# Mutations at a nanobody interface with a Streptomyces peptidoglycan-binding protein

The target was a peptidoglycan-binding protein from an unclassified Streptomyces, possibly a single domain of it.

Target sequence: MRKPPTAGPSEQRPPEGVTAAVLRRGDSGPEVTELEARLRAVGIYPGREDGRFDRTLQYALTTYQVTRGASDEHGVYGADTRTKLEGETPQLG

Starting nanobody (VHH), numbered sequentially along the chain: EVQLVESGGGLVQAGGSLRLSCVASGIILSGTIQAWYRQPPGNERDWVATILGDRTGYADSVKGRFTVSRDNAKNTLYLQMNSLEPEDTATYYCWDLRTDIWGQGTLVTVSS

In silico complex, binder last:
Amino acid sequence: MRKPPTAGPSEQRPPEGVTAAVLRRGDSGPEVTELEARLRAVGIYPGREDGRFDRTLQYALTTYQVTRGASDEHGVYGADTRTKLEGETPQLG
Amino acid sequence: EVQLVESGGGLVQAGGSLRLSCVASGIILSGTIQAWYRQPPGNERDWVATILGDRTGYADSVKGRFTVSRDNAKNTLYLQMNSLEPEDTATYYCWDLRTDIWGQGTLVTVSS
Repeated sequence: MRKPPTAGPSEQRPPEGVTAAVLRRGDSGPEVTELEARLRAVGIYPGREDGRFDRTLQYALTTYQVTRGASDEHGVYGADTRTKLEGETPQLG
Repeated sequence: EVQLVESGGGLVQAGGSLRLSCVASGIILSGTIQAWYRQPPGNERDWVATILGDRTGYADSVKGRFTVSRDNAKNTLYLQMNSLEPEDTATYYCWDLRTDIWGQGTLVTVSS
């Protein structure tokens, strides 16, 4: 078996009280579109703002997290990453 | 065509050290993002470390004890694990973001 059981979005549950604020591959909707827009605004996300958390967005998010020293799991849009990214992109509200 | 193969796991006493290896074939590791994850027995897979170029990031639980590195000549990713604790017992996996390929895993057991 070349890969372990995958902890895809459907297998993991966010902690109680951390609902739509935590985004990961497989998620979709307006919160993902906002993430795409913010990562585009800082010059890291090259894709369309289509509201789908795919591998292109995951790569961009991970790149952002590594370069800014975010403490969240890389590839997952958690509280520390959100604080940093929203602080860099206040005009996007 | 892309394969990642972990090795170096085993049984070690608390306070000891291990170095895990992840040999890649079918992809050049430099210039891409890789990570180490671990799955403790009966638990969900947890992120351990990420490497992008010369930059690295670590989960809080392993900071200061674990070091991820890459040897480009050998196309091999490493995880140096020091000051091991029983809570580090898990199957460790390497992962490449671009291809979404995982290795088979290598079991690390830390005895108290």

All structures and outcomes were computed rather than measured, with each effect inferred by comparing predicted interfaces.

## The CDR loops at the target's helical face

Step 1 introduced T50I+R98N. Binder Thr50, in CDR2, lay against target His74, while Arg98, in CDR3, grazed target Arg55. The predicted direction of binding was downward, so the starting design remained the parent, meaning the best design so far. The variant had no reliable bound pose. Losing a hydroxyl beside the histidine may have mattered, but the two mutations could not be separated.

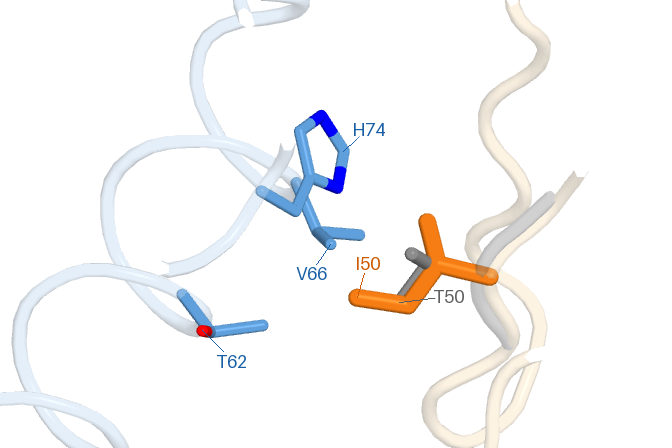
T50I overlaid on the parent's pose near target Thr62, Val66 and His74, with the old side chain gray, the new one orange and target residues blue. These views use one predicted model apiece and draw its polar contacts as dashes; some don't hold up in repeat predictions, and the text doesn't count them.

Step 2 made L97K in CDR3, where the leucine rested on the target's helical residues Gln58, Tyr59 and Thr62. With lysine there, engagement was expected to be impaired, and the mutation was dropped. The model could not place the binder with confidence. Lysine probably suited the site poorly because it exchanged a branched hydrophobic group for a flexible, charged one that is costly to bury.

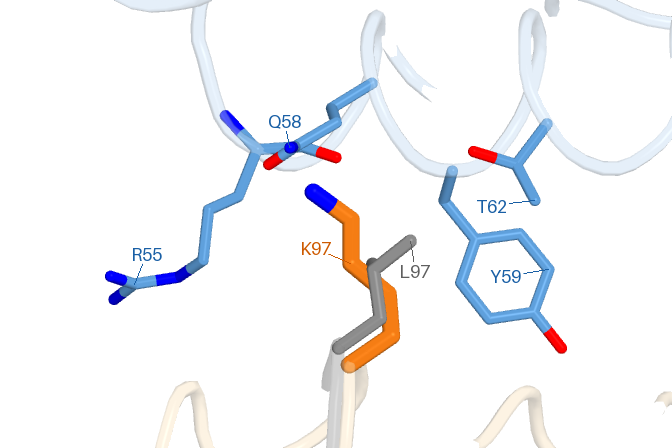
L97K overlaid on the parent's pose beside target Arg55, Gln58, Tyr59 and Thr62.

Step 3 combined T32I+L97I. Binder Thr32, in CDR1, only brushed target Tyr59, whereas Leu97 packed against Gln58, Tyr59 and Thr62. On this prediction, the pair weakened binding, and it was not kept. No dependable pose emerged. Isoleucine branches closer to the backbone than leucine and may have fitted the helix less well, although the added bulk at position 32 could also have been responsible.

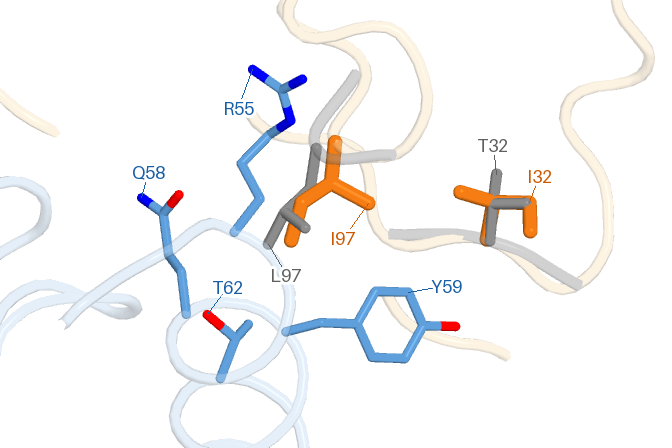
T32I+L97I overlaid on the parent's pose near target Gln58, Tyr59 and Thr62.

Step 4 tested T32Y+D100G. Binder Thr32 sat at the edge of target Tyr59, and Asp100, in CDR3, formed salt bridges with target Arg25 and Arg55. When the pair was modeled, the complex was destabilized, and the parent stood. The binding mode became uncertain. Glycine cannot pair with arginine, which offered a plausible explanation, but the large tyrosine was not excluded as a cause.

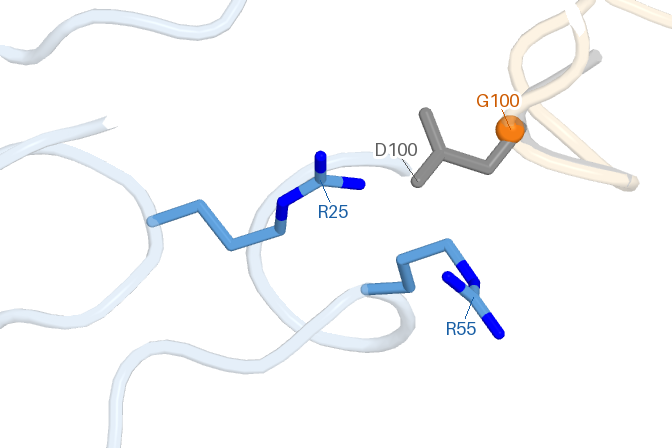
D100G overlaid on the parent's pose beside target Arg25 and Arg55.

## Binder positions near target Tyr59, Arg55 and His74

Step 5 introduced I33V+R98K. Binder Ile33, in CDR1, packed against target Tyr59 and Thr62, and Arg98 was in marginal contact with target Arg55. In predicted binding, the variant was improved, and it became the parent. Val33 touched the same residues as the isoleucine, and Lys98 still only skimmed Arg55. Both mutations were conservative, and the contacts did not explain the gain.

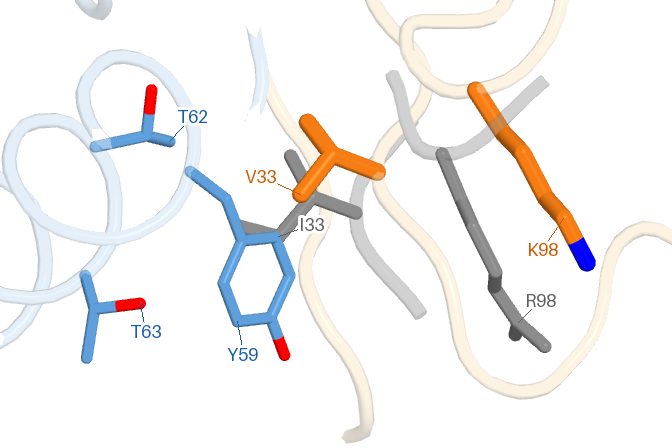
I33V+R98K, with target Tyr59, Thr62 and Thr63 drawn.

Step 6 applied V33I+K98L, replacing the binder valine that lay on target Tyr59 and Thr62 and the lysine at the fringe of target Arg55. The computed verdict was improved binding, and both mutations were carried forward. The restored Ile33 kept the same partners, the Leu98 backbone hydrogen-bonded to target Arg55, and binder Thr50 gained a hydrogen bond to target His74. Removing a positive charge near the arginine may have helped, though this step alone could not apportion the credit.

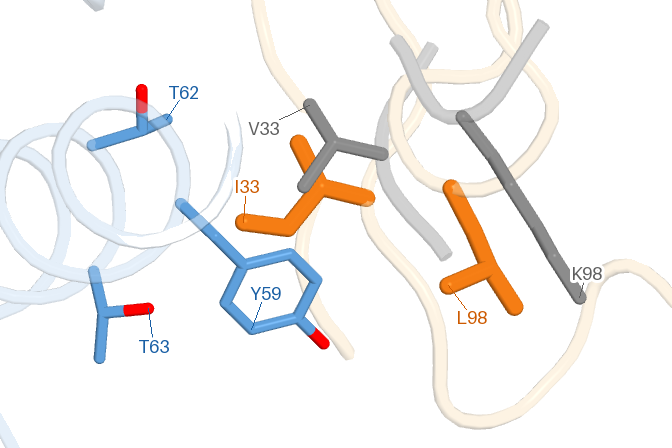
V33I+K98L, with target Tyr59, Thr62 and Thr63 drawn.

Step 7 paired I33Y+G57Y. Binder Ile33 sat against target Tyr59 and Thr62, while Gly57, in CDR2, lightly touched target His74. Predicted binding moved sharply downward, and the parent was retained. No convincing complex was obtained. Either aromatic ring could have crowded a space previously occupied by a smaller residue.

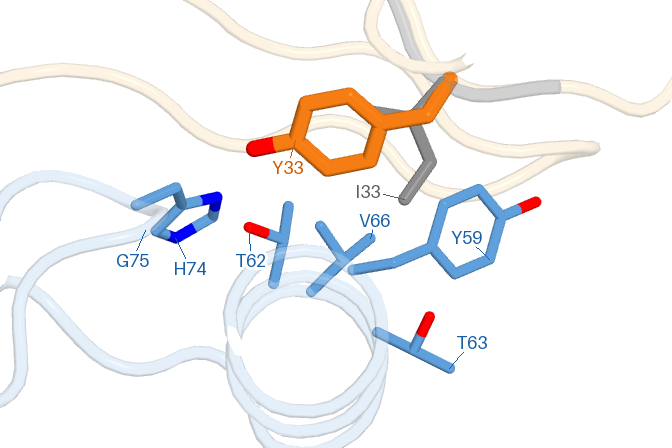
I33Y overlaid on the parent's pose among target Tyr59, Thr62, Thr63, Val66 and His74.

Step 8 made T50S+T99D. Binder Thr50 both packed against target His74 and hydrogen-bonded to it, and Thr99, in CDR3, made only slight contact with target Arg55. With these mutations, engagement was expected to be severely impaired, and they were discarded. The pose could not be established. Serine kept the hydroxyl but lacked threonine's methyl group, so packing may have suffered; alternatively, a new acid beside binder Asp100 may have disturbed the loop.

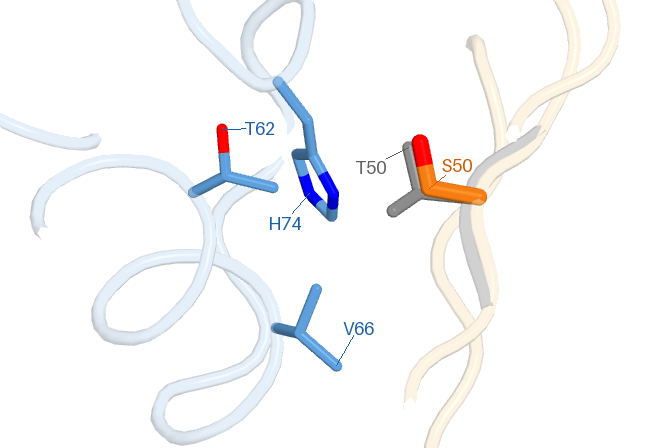
T50S overlaid on the parent's pose near target Thr62, Val66 and His74.

Step 9 tested I33V alone, shortening the binder side chain that met target Tyr59 and Thr62. On this prediction, binding was about the same, and the parent kept Ile33. Valine retained both contacts, binder Leu52 reached target Tyr59, and the hydrogen bond from binder Thr50 to target His74 disappeared. Either branched residue apparently sufficed here, which pointed to K98L as the source of the gain in step 6.

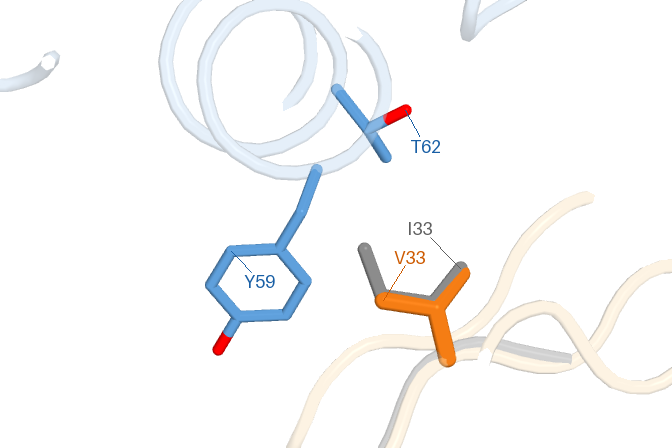
I33V beside target Tyr59 and Thr62, with the parent overlaid on the new pose.

Step 10 introduced L97Q. The binder leucine packed against target Gln58 and Tyr59, and its backbone hydrogen-bonded to target Arg55. When glutamine was modeled, the complex was strongly destabilized, and leucine stayed. The variant lacked a trustworthy pose. Because a neutral amide had now fared poorly, as lysine had, the likely requirement was leucine's hydrophobic shape and not merely the absence of charge.

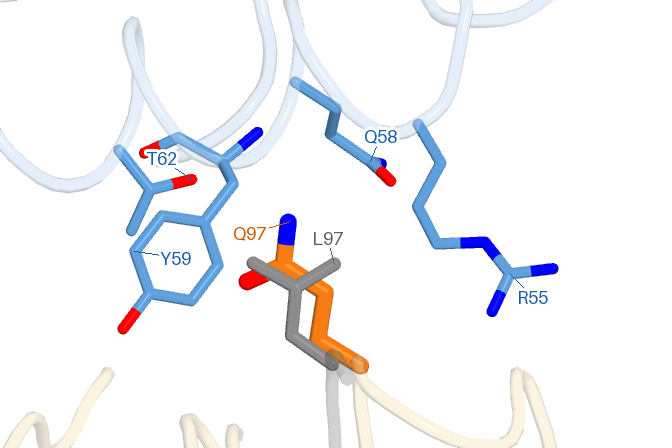
L97Q beside target Arg55, Gln58, Tyr59 and Thr62.

## The CDR1 and CDR2 margins and the target arginines

Step 11 combined R55Y+T56I+D100I. In CDR2, the binder's own Arg55 rested on target Val66, which Thr56 also brushed; binder Asp100 formed salt bridges with target Arg25 and Arg55. In predicted binding, the variant was heavily impaired, and it was set aside. No well-supported pose remained. As in step 4, losing the carboxylate was a reasonable suspect, but the accompanying mutations prevented a firm assignment.

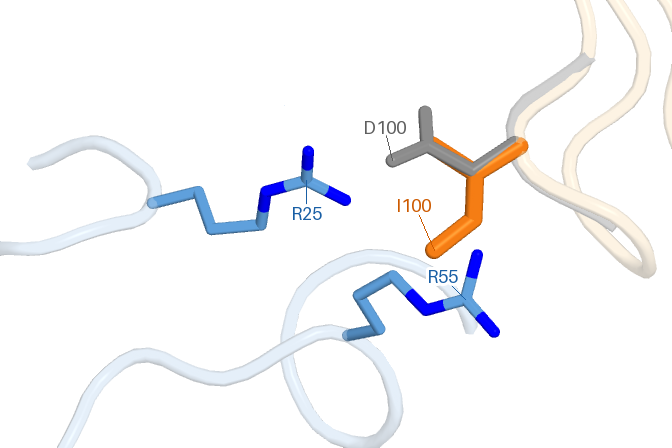
D100I overlaid on the parent's pose beside target Arg25 and Arg55.

Step 12 made T32S, removing a methyl group from a binder residue that just reached target Tyr59. The computed verdict was improved binding, and Ser32 entered the parent. The serine touched Tyr59 just as lightly, so the contacts gave no explanation. A small residue may simply have let CDR1 settle more easily.

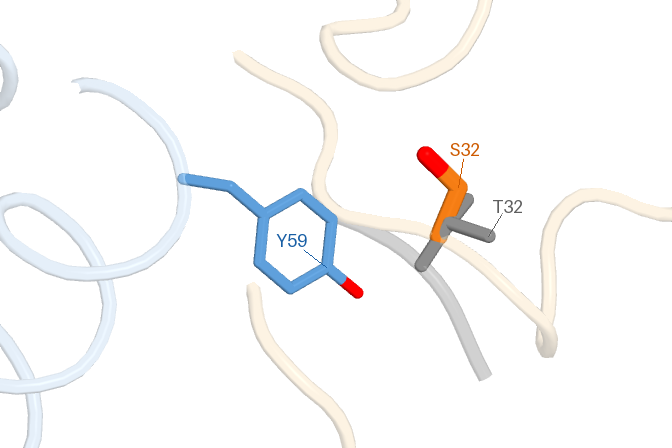
T32S beside target Tyr59, with the earlier binder overlaid on the new pose.

Step 13 tested I33V+L98K. Binder Ile33 contacted target Tyr59 and Thr62, and Leu98, in this parent's model, only grazed target Arg55. Predicted binding went steeply downward, and neither mutation was kept. Val33 held Tyr59 but lost Thr62, as did binder Leu97, and binder Thr50 lost contact with target Val66. The Lys98 backbone hydrogen-bonded to target Arg55, so that bond did not ensure a favorable result. Since I33V had been neutral in step 9, a positive charge near the arginine was the likelier cause, although valine had not been tested alone alongside Ser32.

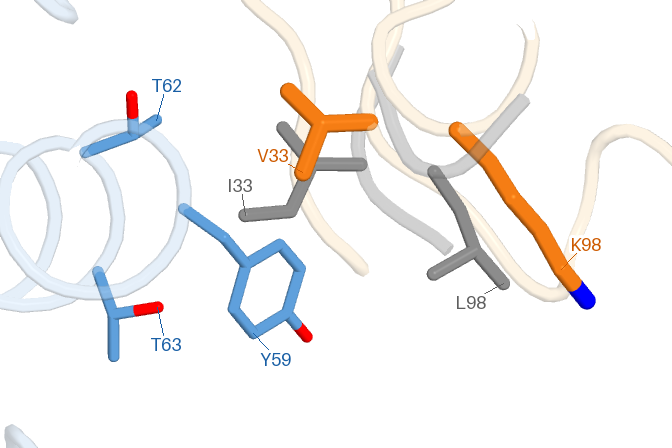
I33V+L98K, with target Tyr59, Thr62 and Thr63 drawn.

Step 14 introduced R55G, removing the binder side chain that lay across target Val66 and Thr67. With glycine there, engagement was expected to be roughly preserved, and the parent was unchanged. Gly55 only skimmed Val66. Binder Leu98 gained packing against target Tyr59 and a backbone hydrogen bond to target Arg55. Meanwhile, binder Thr50 lost its Val66 contact and His74 hydrogen bond, and Leu97 left target Thr62. The binder's arginine appeared dispensable, perhaps because these gains and losses balanced.

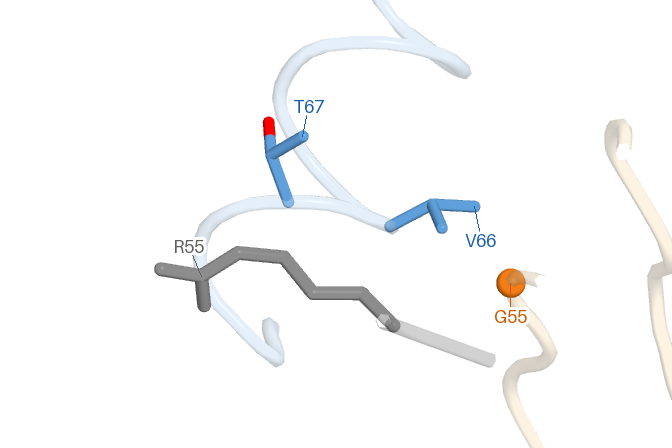
R55G in the binder beside target Val66 and Thr67.

Step 15 combined G31D+I33V+R55G. Binder Gly31, in CDR1, brushed target Tyr59, Ile33 packed against Tyr59 and Thr62, and the binder's Arg55 covered target Val66 and Thr67. On this prediction, binding was stronger, and all three mutations passed into the parent. Asp31 made no consistent target contact, Val33 kept only Tyr59, and Gly55 grazed Val66. Binder Leu52 picked up target Thr62 as Leu97 released it, the Leu98 backbone bonded to target Arg55, and Thr50 lost the same interactions as in step 14. I33V and R55G had each been neutral, so the gain could have come from Asp31 or from the combination; the contacts did not settle this.

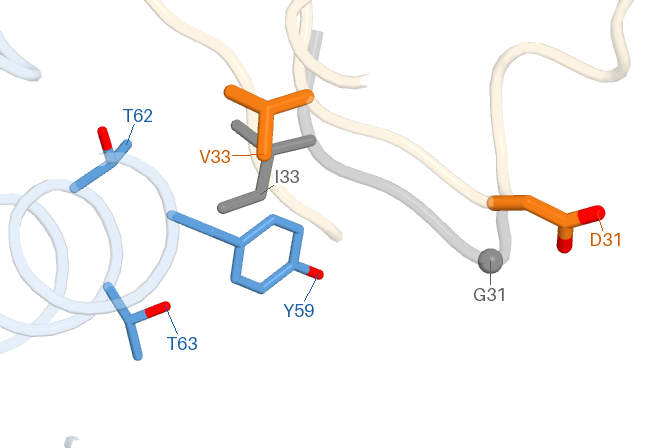
G31D+I33V, with target Tyr59, Thr62 and Thr63 drawn.

## CDR1 and CDR3 around target Tyr59 and Arg25

Step 16 made V33Q+L97Y. Binder Val33 lay against target Tyr59, and Leu97 against Gln58 and Tyr59. When the pair was modeled, the complex was greatly destabilized, and the parent stood. The model found no secure placement. Both aliphatic side chains on the target's tyrosine had been replaced by larger, more polar ones, and either could have disrupted the packing.

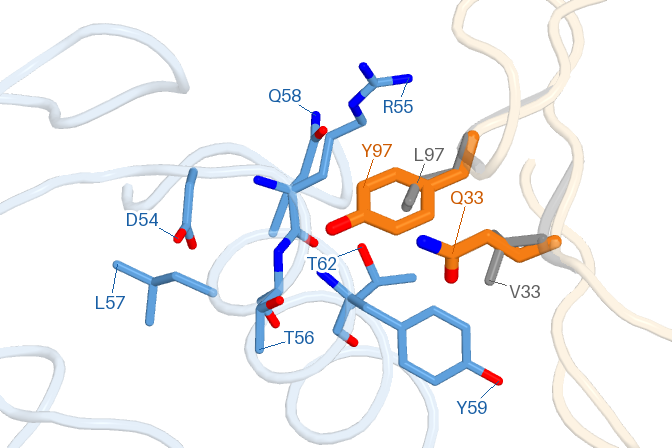
V33Q+L97Y overlaid on the parent's pose near target Arg55, Gln58, Tyr59 and Thr62.

Step 17 tested V33S at the binder position that rested on target Tyr59. In predicted binding, the variant was much impaired, and valine was retained. Its bound orientation was unresolved. Serine probably offered too little nonpolar surface to the aromatic ring, consistent with the tolerance of both valine and isoleucine here.

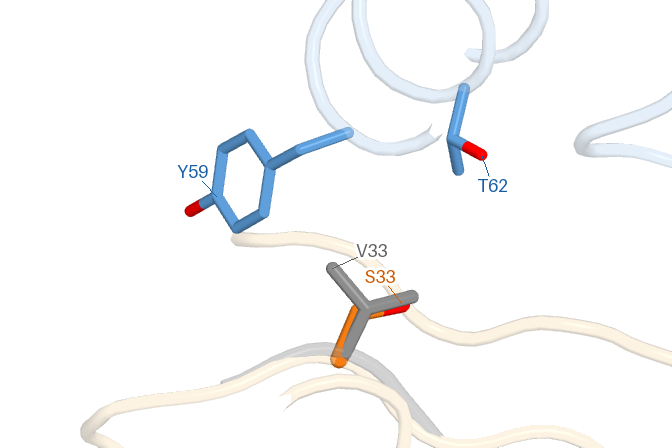
V33S overlaid on the parent's pose beside target Tyr59 and Thr62.

Step 18 introduced G55N+L98I+D100N. Binder Gly55 just touched target Val66, the Leu98 backbone hydrogen-bonded to target Arg55, and Asp100 formed a salt bridge with target Arg25. The computed verdict was greatly reduced binding, and the variant was not adopted. The pose shifted, and binder Trp95 lost contact with target Gln58. Asn55 packed against Val66 and Ile98 kept the backbone bond, but Asn100 had no lasting target contact. Asparagine resembles aspartate without its charge, so the lost salt bridge was a likely contributor, though it was not isolated.

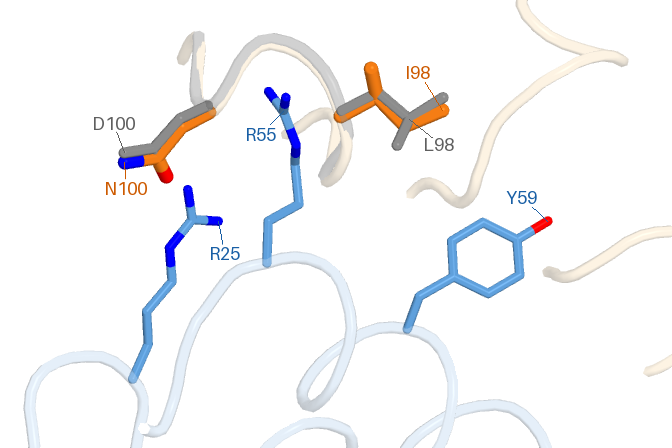
L98I+D100N near target Arg25, Arg55 and Tyr59.

## The interface as a whole

The best design was the one from step 15, which differed from the start by G31D+T32S+I33V+R55G+R98L. Its predicted binding was far better than that of the starting design, and its interface was modeled with confidence.

Final sequence: EVQLVESGGGLVQAGGSLRLSCVASGIILSDSVQAWYRQPPGNERDWVATILGDGTGYADSVKGRFTVSRDNAKNTLYLQMNSLEPEDTATYYCWDLLTDIWGQGTLVTVSS

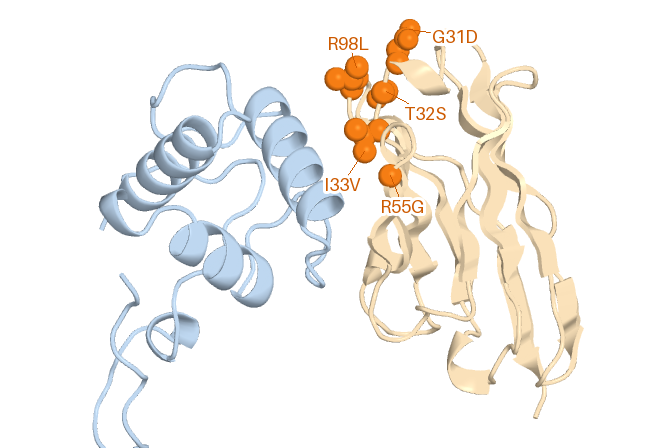
The whole final complex, with the target pale blue, the binder pale orange and side chains that differ from the start as orange spheres.

The predictions favored compact aliphatic side chains against the target's helical face: valine or isoleucine at binder position 33 on Tyr59, and leucine at 97 on Gln58 and Tyr59. Binder Leu52, on target Tyr59, Thr62 and Thr63, and Trp95, on Gln58, completed this patch. On the target's loop, framework Tyr37 hydrogen-bonded to Glu73, and Trp47 lay across Asp72, Glu73 and His74. These four binder residues were never mutated, so their value was inferred from contacts alone.

Near the target's arginines, the predictions favored leucine over lysine at binder position 98 and an aspartate at 100 to pair with Arg25. They also supported keeping binder Thr50 against target His74, although Thr50 and Asp100 were only ever replaced alongside other mutations. At the margins, serine was preferred to threonine at position 32, and the binder's Arg55 could be spared. The clearest things to avoid, on these predictions, were polar or charged replacements at binder positions 33 and 97, followed by a positive charge at 98 and loss of the negative charge at 100.